# Shaping a nanobody against a BolA family regulator

A histidine sits on a helix beside an exposed strand edge in this target, a BolA family transcriptional regulator from Pseudomonadota. Hydrophobic side chains lie next to it, with arginines and glutamates farther out. Nothing was measured in a lab: all structures and outcomes here were computed.

Target sequence: MRSLQAKLQLILKAKFNPEYLEIIDDTYKHQGHLNTPYLEETHFTVFIVSQDFQAISRLERHQRIMTVLREFFETQLHALSIKALTPAEYQKFFEIDGAPQKHLLQS

Starting nanobody: QVQLQESGGGSVQAGGSLRLSCVASGSGSIVLSMDWYRQAPGKQRELVAGIVLDGKTTYGDFVKGRFTISRDNAKNTVYLQMDSLKPEDTAVYYCAAIFLLGEYILRLYWGHGTQVTVSS

Co-folded model of the target and the binder:
């Protein structure tokens, strides 16, 4: 069975045809304690660059991503941290930082 | 800080109606979707209906036009009108919502559930 990370990658590539996509599993970071033995929280950070985000607001970008990933929220996905950019926005971000640090974008 | 508060559950005779309500609250957050799920004893939880911010709705196949979801964006409240109720609709009904927290975080929250009991 594919991991949730692999499933997220497949569906986000298919739906947004991104120029760049990075998905990081954050479940085991220094999070608060889980006191329930019945539910394991699953947390991911997504960095996605797609022309499909052109001329739409940050709210609409999040809504589109939420809609695409809805079935995963029904089961294992609990929280998702998203940076959703157009290629033009990504180029500006890269030029300002020189070589963007993936760990900084994800933490 | 985020809260989902369900109401409207109860007991009803087959063929009757109930209206469920769920109020979502949380400072500095936007509610992107509000959904109703149900779970009967020994069964898996299943989607009943969902509604997103722009009003698009989704229904589980078993609904067959008997239930209607609606949303009052000003009150961050979702309603589930359940008509022509059947004994097999007996379950705990849960409100679930996906919030946008701050600028970047989508997070799913669940209510505590409200019991719906439909007797023959």
């Amino acid at each position: 069975m594919r991991s949730l990370q692999a499933k997220l990658q497949l569906i986000l590539k298919a739906k947004f045809n991104p120029e760049y996509l990075e998905i990081i599993d954050d479940t085991y970071k220094h999070q608060g304690h889980l006191n329930t033995p019945y539910l394991e929280e699953t947390h991911f950070t997504v960095f996605i660059v797609s022309q499909d985000f052109q001329a739409i607001s940050r709210l609409e970008r999040h809504q589109r991503i939420m809609t695409v990933l809805r079935e995963f929220f029904e089961t294992q996905l609990h929280a998702l941290s998203i940076k959703a950019l157009t290629p033009a926005e990504y180029q500006k971000f890269f030029e300002i930082d020189g070589a963007p640090q993936k760990h900084l974008l994800q933490s | 800080q985020v809260q989902l508060q369900e109401s409207g559950g109860g007991s009803v005779q087959a063929g009757g109606s109930l209206r469920l309500s769920c109020v979502a609250s949380g400072s500095g957050s936007i509610v992107l979707s509000m959904d109703w799920y149900r779970q009967a004893p020994g069964k898996q939880r299943e989607l009943v209906a969902g509604i997103v911010l722009d009003g698009k709705t989704t229904y589980g196949d078993f609904v067959k036009g008997r239930f209607t979801i609606s949303r009052d964006n000003a009150k961050n409240t979702v309603y589930l009108q359940m008509d022509s109720l059947k004994p097999e609709d007996t379950a705990v009904y849960y409100c679930a919502a996906i919030f946008l927290l701050g600028e970047y975080i989508l997070r799913l929250y669940w209510g505590h559930g409200t019991q719906v009991t439909v007797s023959s």

Numbering runs sequentially along each chain, without an antibody scheme. At the start, the nanobody's CDR3 loop lay along the target strand, with backbone hydrogen bonds from binder positions 104, 106 and 108 to target I82, L80 and H78, respectively. Binder L106 packed against the histidine, H62, and target M66, F73, L80 and I82. In CDR1, binder D35 formed a salt bridge with target R70.

Every swap was made in the nanobody, and each mutant was compared with the reference, the best design up to that point.

## Mutant 1: I105T, L106S

This pair of CDR3 swaps was strongly favored by the calculation. Serine gave up the leucine's broad hydrophobic packing but hydrogen-bonded to target H62, while T105 only grazed the surface where isoleucine had packed on target S81.

The loop also slid two residues along the strand, so binder positions 104, 106 and 108 now paired with target A84, I82 and L80. In this new register, the binder's framework reached target F73 and T75 through Y37 and R45, although CDR1 lost some packing. A small polar residue at 106 may have permitted the shift, but the swaps were not tested separately. Both were carried into the new reference.

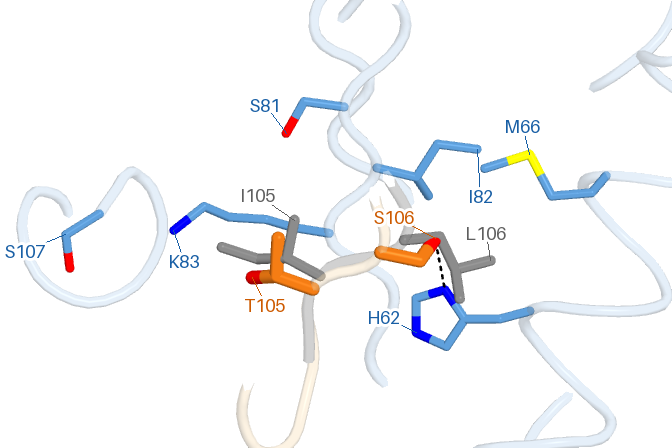
L106S and I105T near target H62, I82 and K83, with the old binder laid onto the new pose, old side chains gray, new ones orange and target residues blue. Here and below, any dashes link polar atoms that lie close in one sampled model; the text goes by what most predictions agree on, which may be fewer bonds.

## Mutant 2: T58Q, S106L

With T58Q and S106L, the nanobody was predicted to bind much worse. Leucine recovered its hydrophobic contacts, but position 106 slipped back to pair with target L80, and the framework lost its hold on target F73 and T75. Binder Q58, in CDR2, added packing on target R70 and a hydrogen bond to E74. These gains apparently could not pay for the change in pose.

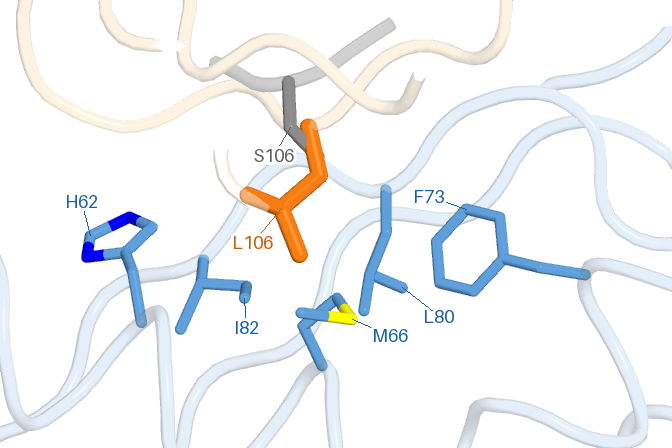
S106L among target H62, M66, F73, L80 and I82, with the old binder laid onto the new pose.

## Mutant 3: I98L, S106A

The calculation heavily disfavored I98L with S106A. Alanine kept the backbone pairing with target I82 but had no hydroxyl to bond to H62. Binder position 98, also in CDR3, traded packing on target F73 for H62. Since the register held, the missing hydrogen bond is a plausible cause, though I98L could have contributed.

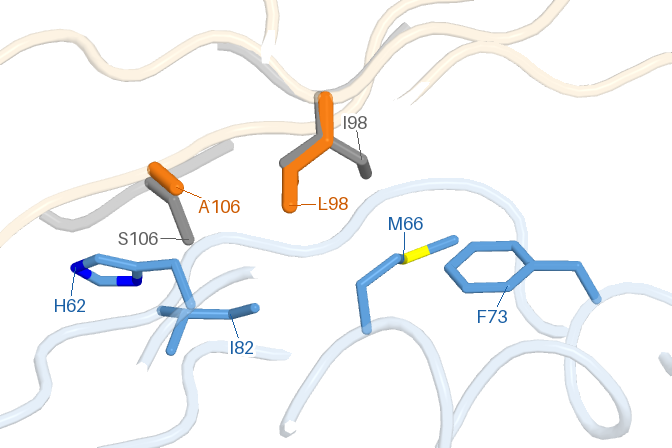
S106A and I98L beside target H62, M66, F73 and I82.

## Mutant 4: L32Y, Y104M, L108V

Combining L32Y, Y104M and L108V gave what was expected to be a far weaker binder. Binder Y104 had rested on target L85, E89 and F93, whereas methionine packed on R58 and H62. The shorter V108 lost target F73 and L80, and Y32 in CDR1 moved to target M66 and T67. The old register returned despite S106, suggesting that the serine needs support from nearby residues.

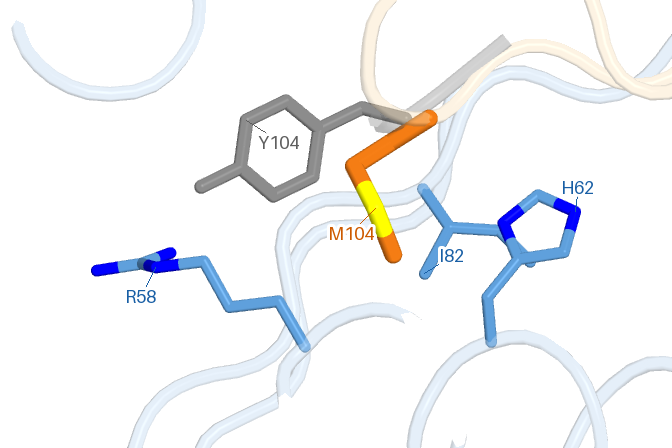
Y104M near target R58, H62 and I82, with the old binder laid onto the new pose.

## Mutant 5: T105I, L108R

Predicted binding fell sharply with T105I and L108R. No reliable pose emerged, so the new contacts are unknown. Binder L108 had packed on target F73 and L80, a greasy surface that probably suits a charged arginine poorly.

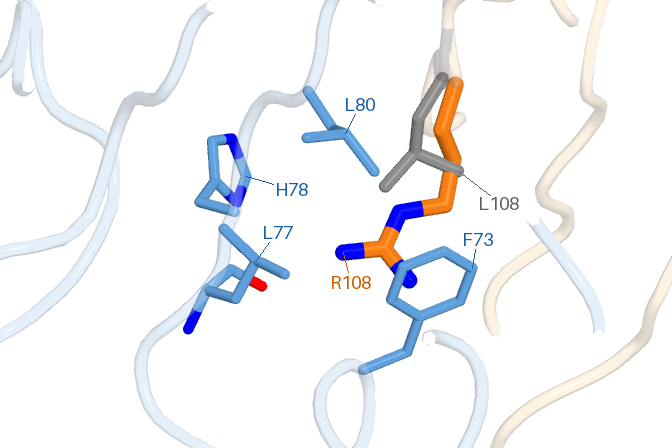
L108R near target F73, H78 and L80, with the mutant laid onto the earlier design's pose.

## Mutant 6: L53V, Y104V, T105S

L53V, Y104V and T105S were strongly disfavored, and the complex could not be modelled with confidence. All three shrank a side chain. Valine at 104 would struggle to cover target L85, E89 and F93 as tyrosine had, and shortening binder L53 in CDR2 may have cost its contact with target L59.

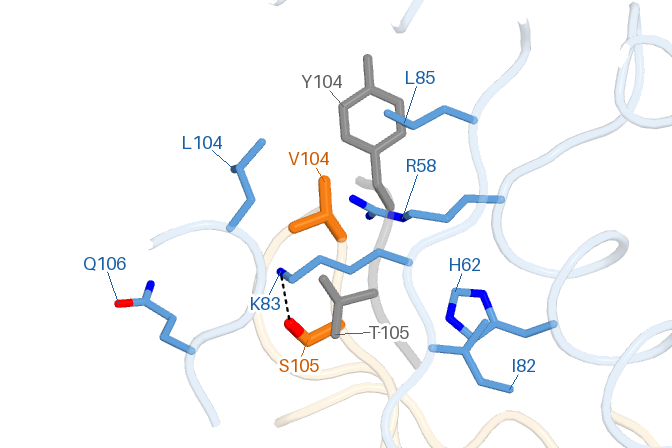
Y104V and T105S near target R58, H62, I82, K83 and L85.

## Mutant 7: T58Q, L100N, R107V

The mutant carrying T58Q, L100N and R107V was predicted to bind far worse, and its placement was uncertain. In CDR3, binder L100 had packed on target L59 and H62, and binder R107 on target S81. Polar asparagine may be a poor substitute against L59, but the blame cannot be assigned to one swap.

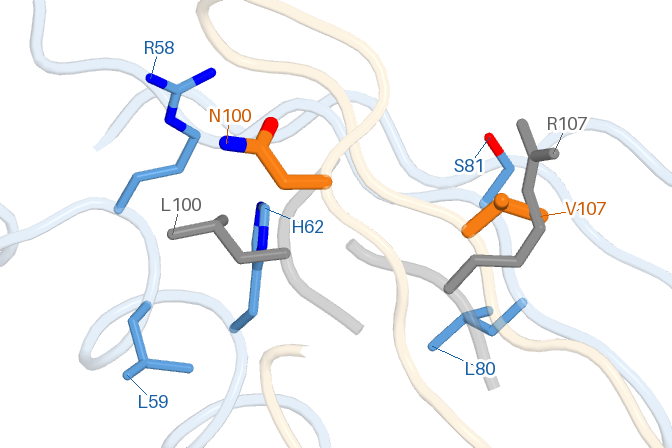
L100N and R107V near target L59, H62, L80 and S81.

## Mutant 8: E103D, S106L, L108F

A much weaker binder was expected from E103D, S106L and L108F. Leucine at 106 again came with the old register. Binder F108 reached target F73 and E74, but framework Y37 and R45 lost F73. D103, like the glutamate before it, only brushed target R58.

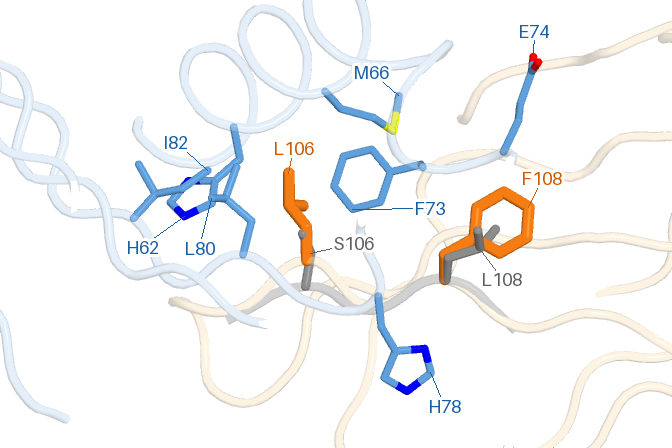
S106L and L108F near target H62, F73, H78 and L80, with the old binder laid onto the new pose.

## Mutant 9: L32K, D35E, R107N

L32K, D35E and R107N were disfavored by a wide margin, leaving no dependable pose. Lysine put a charge where binder L32 had packed on target L59, H62 and Q63. Glutamate kept the charge of D35, but its extra length may have misaligned the salt bridge to target R70. Asparagine shortened the side chain facing target S81.

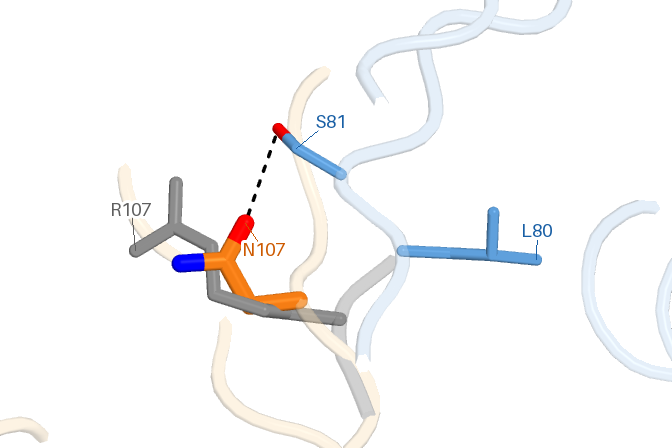
R107N beside target L80 and S81.

## Mutant 10: D35R, S106R, L108I

The trio D35R, S106R and L108I was predicted to bind much worse. Without a trustworthy pose, only general chemistry offers reasons. Arginine at 35 would face the like charge of target R70, and another at 106 could crowd target H62. Isoleucine kept position 108 hydrophobic but changed its branching.

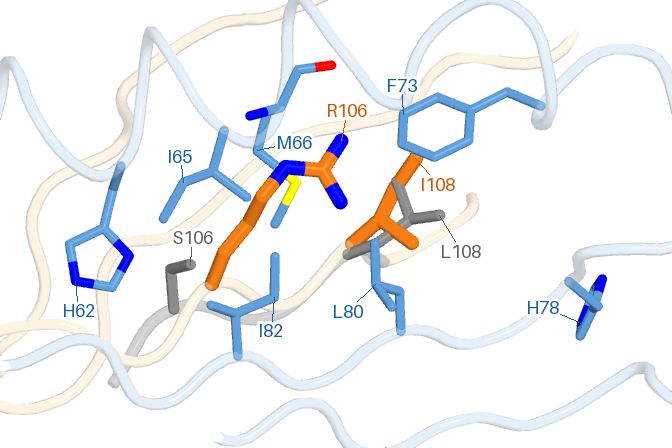
S106R and L108I near target H62, M66, F73 and L80, with the mutant laid onto the earlier design's pose.

## Mutant 11: D35I, T105I, L108F

With D35I, T105I and L108F, the design was expected to be a far weaker binder, and no convincing complex was found. Isoleucine at 35 could not form the salt bridge to target R70. The bulkier side chains at 105 and 108 may also have disturbed CDR3's fit along the strand.

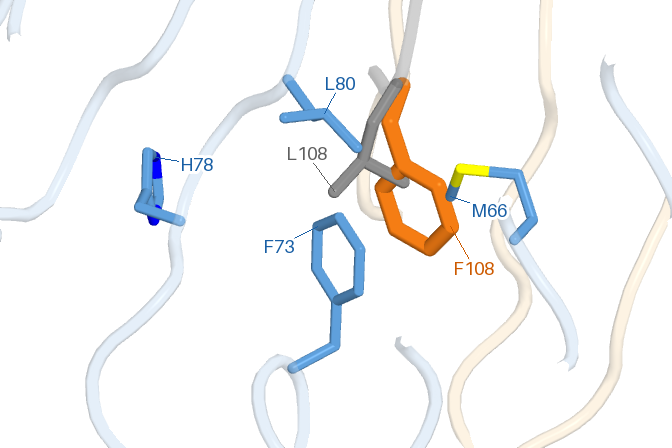
L108F near target M66, F73, H78 and L80.

## Mutant 12: S106N, L108R

The calculation strongly disfavored S106N with L108R. Asparagine still hydrogen-bonded to target H62, yet it paired with L80 in the old register. Binder R108 bonded to the backbone of target F73, while framework Y37 and R45 lost that residue. A hydrogen bond to H62 was evidently not enough on its own.

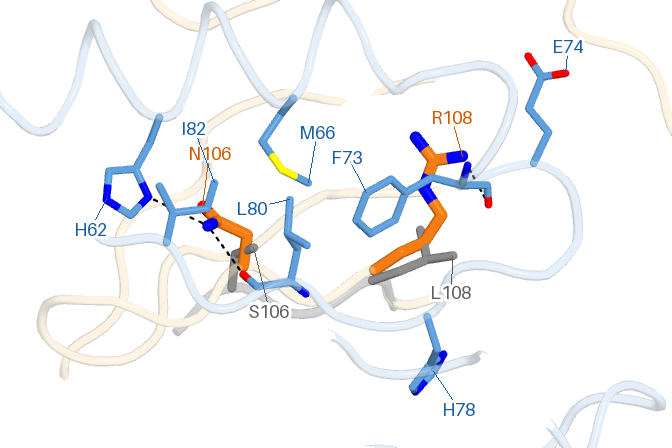
S106N and L108R near target H62, F73, H78 and L80, with the old binder laid onto the new pose.

## Mutant 13: L32R, Y104F, R107N

L32R, Y104F and R107N greatly weakened predicted binding and left the pose unresolved. Phenylalanine removed only the hydroxyl of binder Y104, which had lain against target E89. That loss may have mattered, but so may the new charge at binder 32, near target L59, or the shorter side chain by target S81.

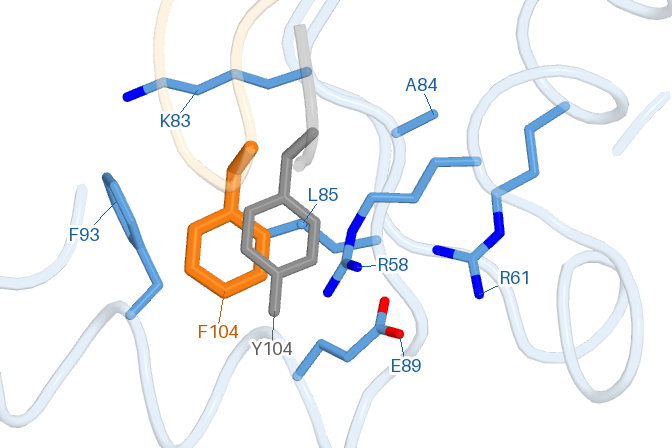
Y104F among target R58, A84, L85, E89 and F93.

## Mutant 14: I30R, E103T, Y104H

The combination of I30R, E103T and Y104H was predicted to bind far worse, with no credible pose. Binder I30, in CDR1, and E103 had made only glancing contacts. That leaves the smaller, more polar ring at 104 as a reasonable suspect, although the other two swaps both made the binder more positive near target R58.

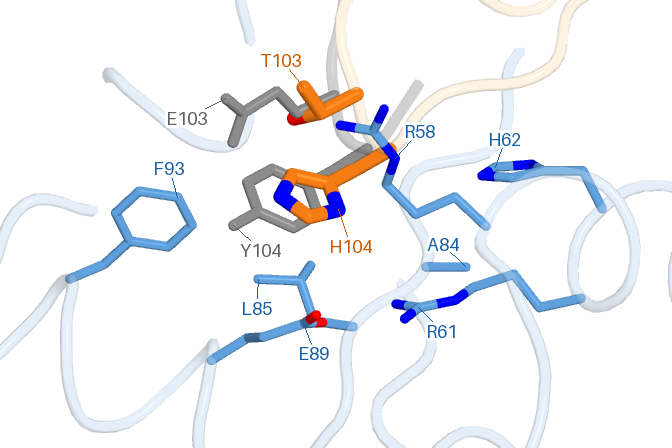
Y104H and E103T near target R58, L85, E89 and F93, with the mutant laid onto the earlier design's pose.

## Mutant 15: V52I, S106L, L108G

V52I, S106L and L108G were disfavored by the calculation. L106 resumed its hydrophobic packing in the old register, and G108 paired with target H78 but had no side chain to offer F73. Binder I52, in CDR2, stayed at the margin of target Q63 and M66. The contacts do not explain why this loss was milder than the earlier ones.

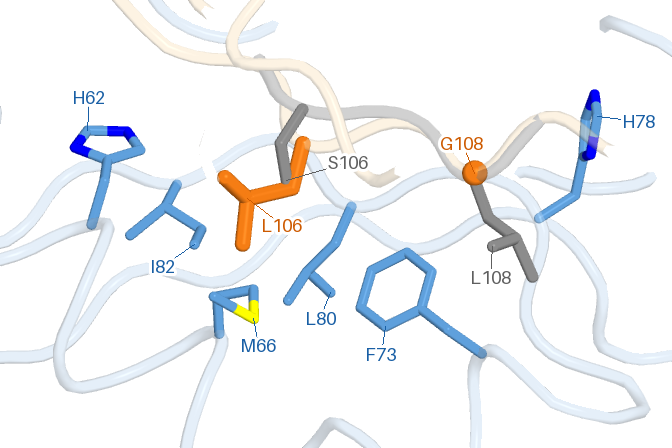
S106L and L108G near target H62, F73, H78 and L80, with the old binder laid onto the new pose.

## Mutant 16: E103D, S106L, L108M

This mutant, with E103D, S106L and L108M, was expected to be a weaker binder. D103 gained a salt bridge to target R58 and M108 packed on target F73, but the register reverted and the framework lost F73 and T75. Only position 108 differed from mutant 8, which fared worse, so flexible methionine seems to have suited this pose better than phenylalanine.

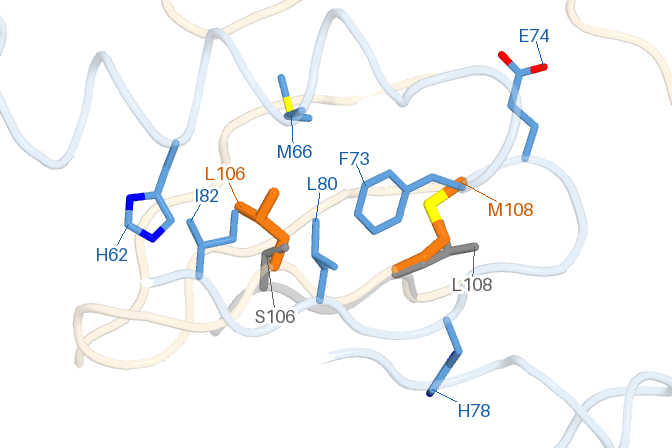
S106L and L108M near target H62, F73, H78 and L80, with the old binder laid onto the new pose.

## Mutant 17: V52D, T58V, I98L

Together, V52D, T58V and I98L were predicted to bind much better. Binder L98 packed on target H62 and I82, where isoleucine had met M66 and F73. In CDR2, light touches became real packing, with D52 on target Q63 and V58 on target R70. Binder L53 gained a backbone hydrogen bond to Q63, and binder E103 now formed a salt bridge with target R58.

The gain came even though binder D52 and D54 sat near the like charge of target E60. No single swap can take the credit, but the return of I98L here strengthens the case that S106A caused mutant 3's loss. All three swaps entered the new reference.

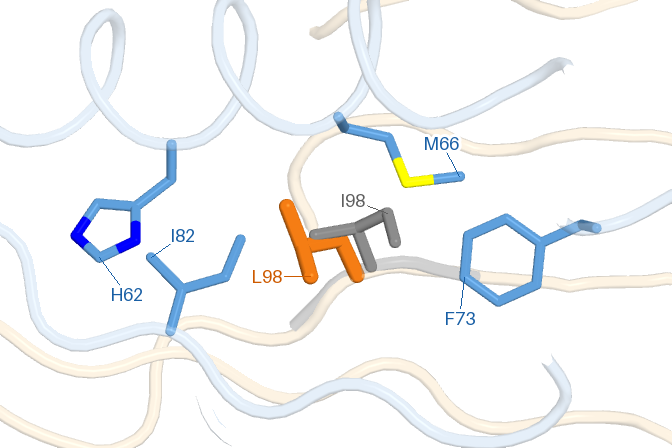
I98L among target H62, M66, F73 and I82.

## Mutant 18: V58T, E103D, S106R

V58T, E103D and S106R were heavily disfavored, and no pose could be trusted. As in mutant 10, arginine replaced the small serine bonded to target H62 and probably crowded it. The shorter D103 may also have strained the salt bridge to target R58, while threonine made the side chain against target R70 more polar.

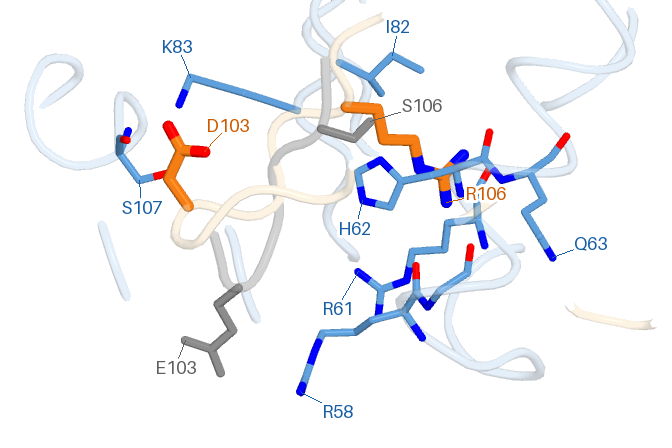
S106R and E103D near target R58, H62 and I82, with the mutant laid onto the earlier design's pose.

## The final design

Mutant 17 was the best overall, carrying V52D, T58V, I98L, I105T and L106S. Its interface was modelled with confidence, and it was predicted to bind far better than the starting nanobody.

Final sequence: QVQLQESGGGSVQAGGSLRLSCVASGSGSIVLSMDWYRQAPGKQRELVAGIDLDGKTVYGDFVKGRFTISRDNAKNTVYLQMDSLKPEDTAVYYCAALFLLGEYTSRLYWGHGTQVTVSS

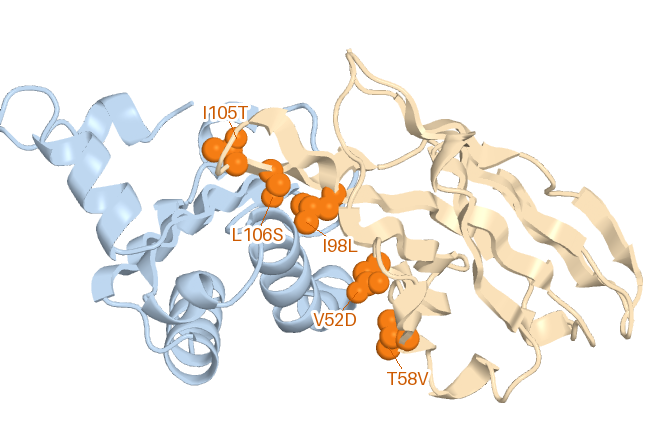
The whole final complex, with the target pale blue, the binder pale orange and side chains that differ from the start as orange spheres.

## What this target wants

The predictions favor a CDR3 paired with the target strand so that binder positions 104, 106 and 108 meet target A84, I82 and L80. They favor serine at 106, small and able to hydrogen-bond to target H62. On either side, they favor tyrosine at 104, against target R58, L85 and E89, and leucine at 108, against target M66 and F73. Every mutant that changed any of these three residues lost ground, though always with other swaps present.

Around that core, the favored design placed binder leucines 32, 98 and 100 around target H62, and framework Y37, R45 and W110 at target F73. Acidic side chains at binder 35 and 103 met target R70 and R58, with a valine at binder 58 also packing on R70.

The calculations argue against bulk or a missing hydroxyl at binder 106, positive charge at 32 or 108, and replacing the aspartate at 35. Above all, they disfavor extra local packing when it comes with CDR3 slipping back along the strand.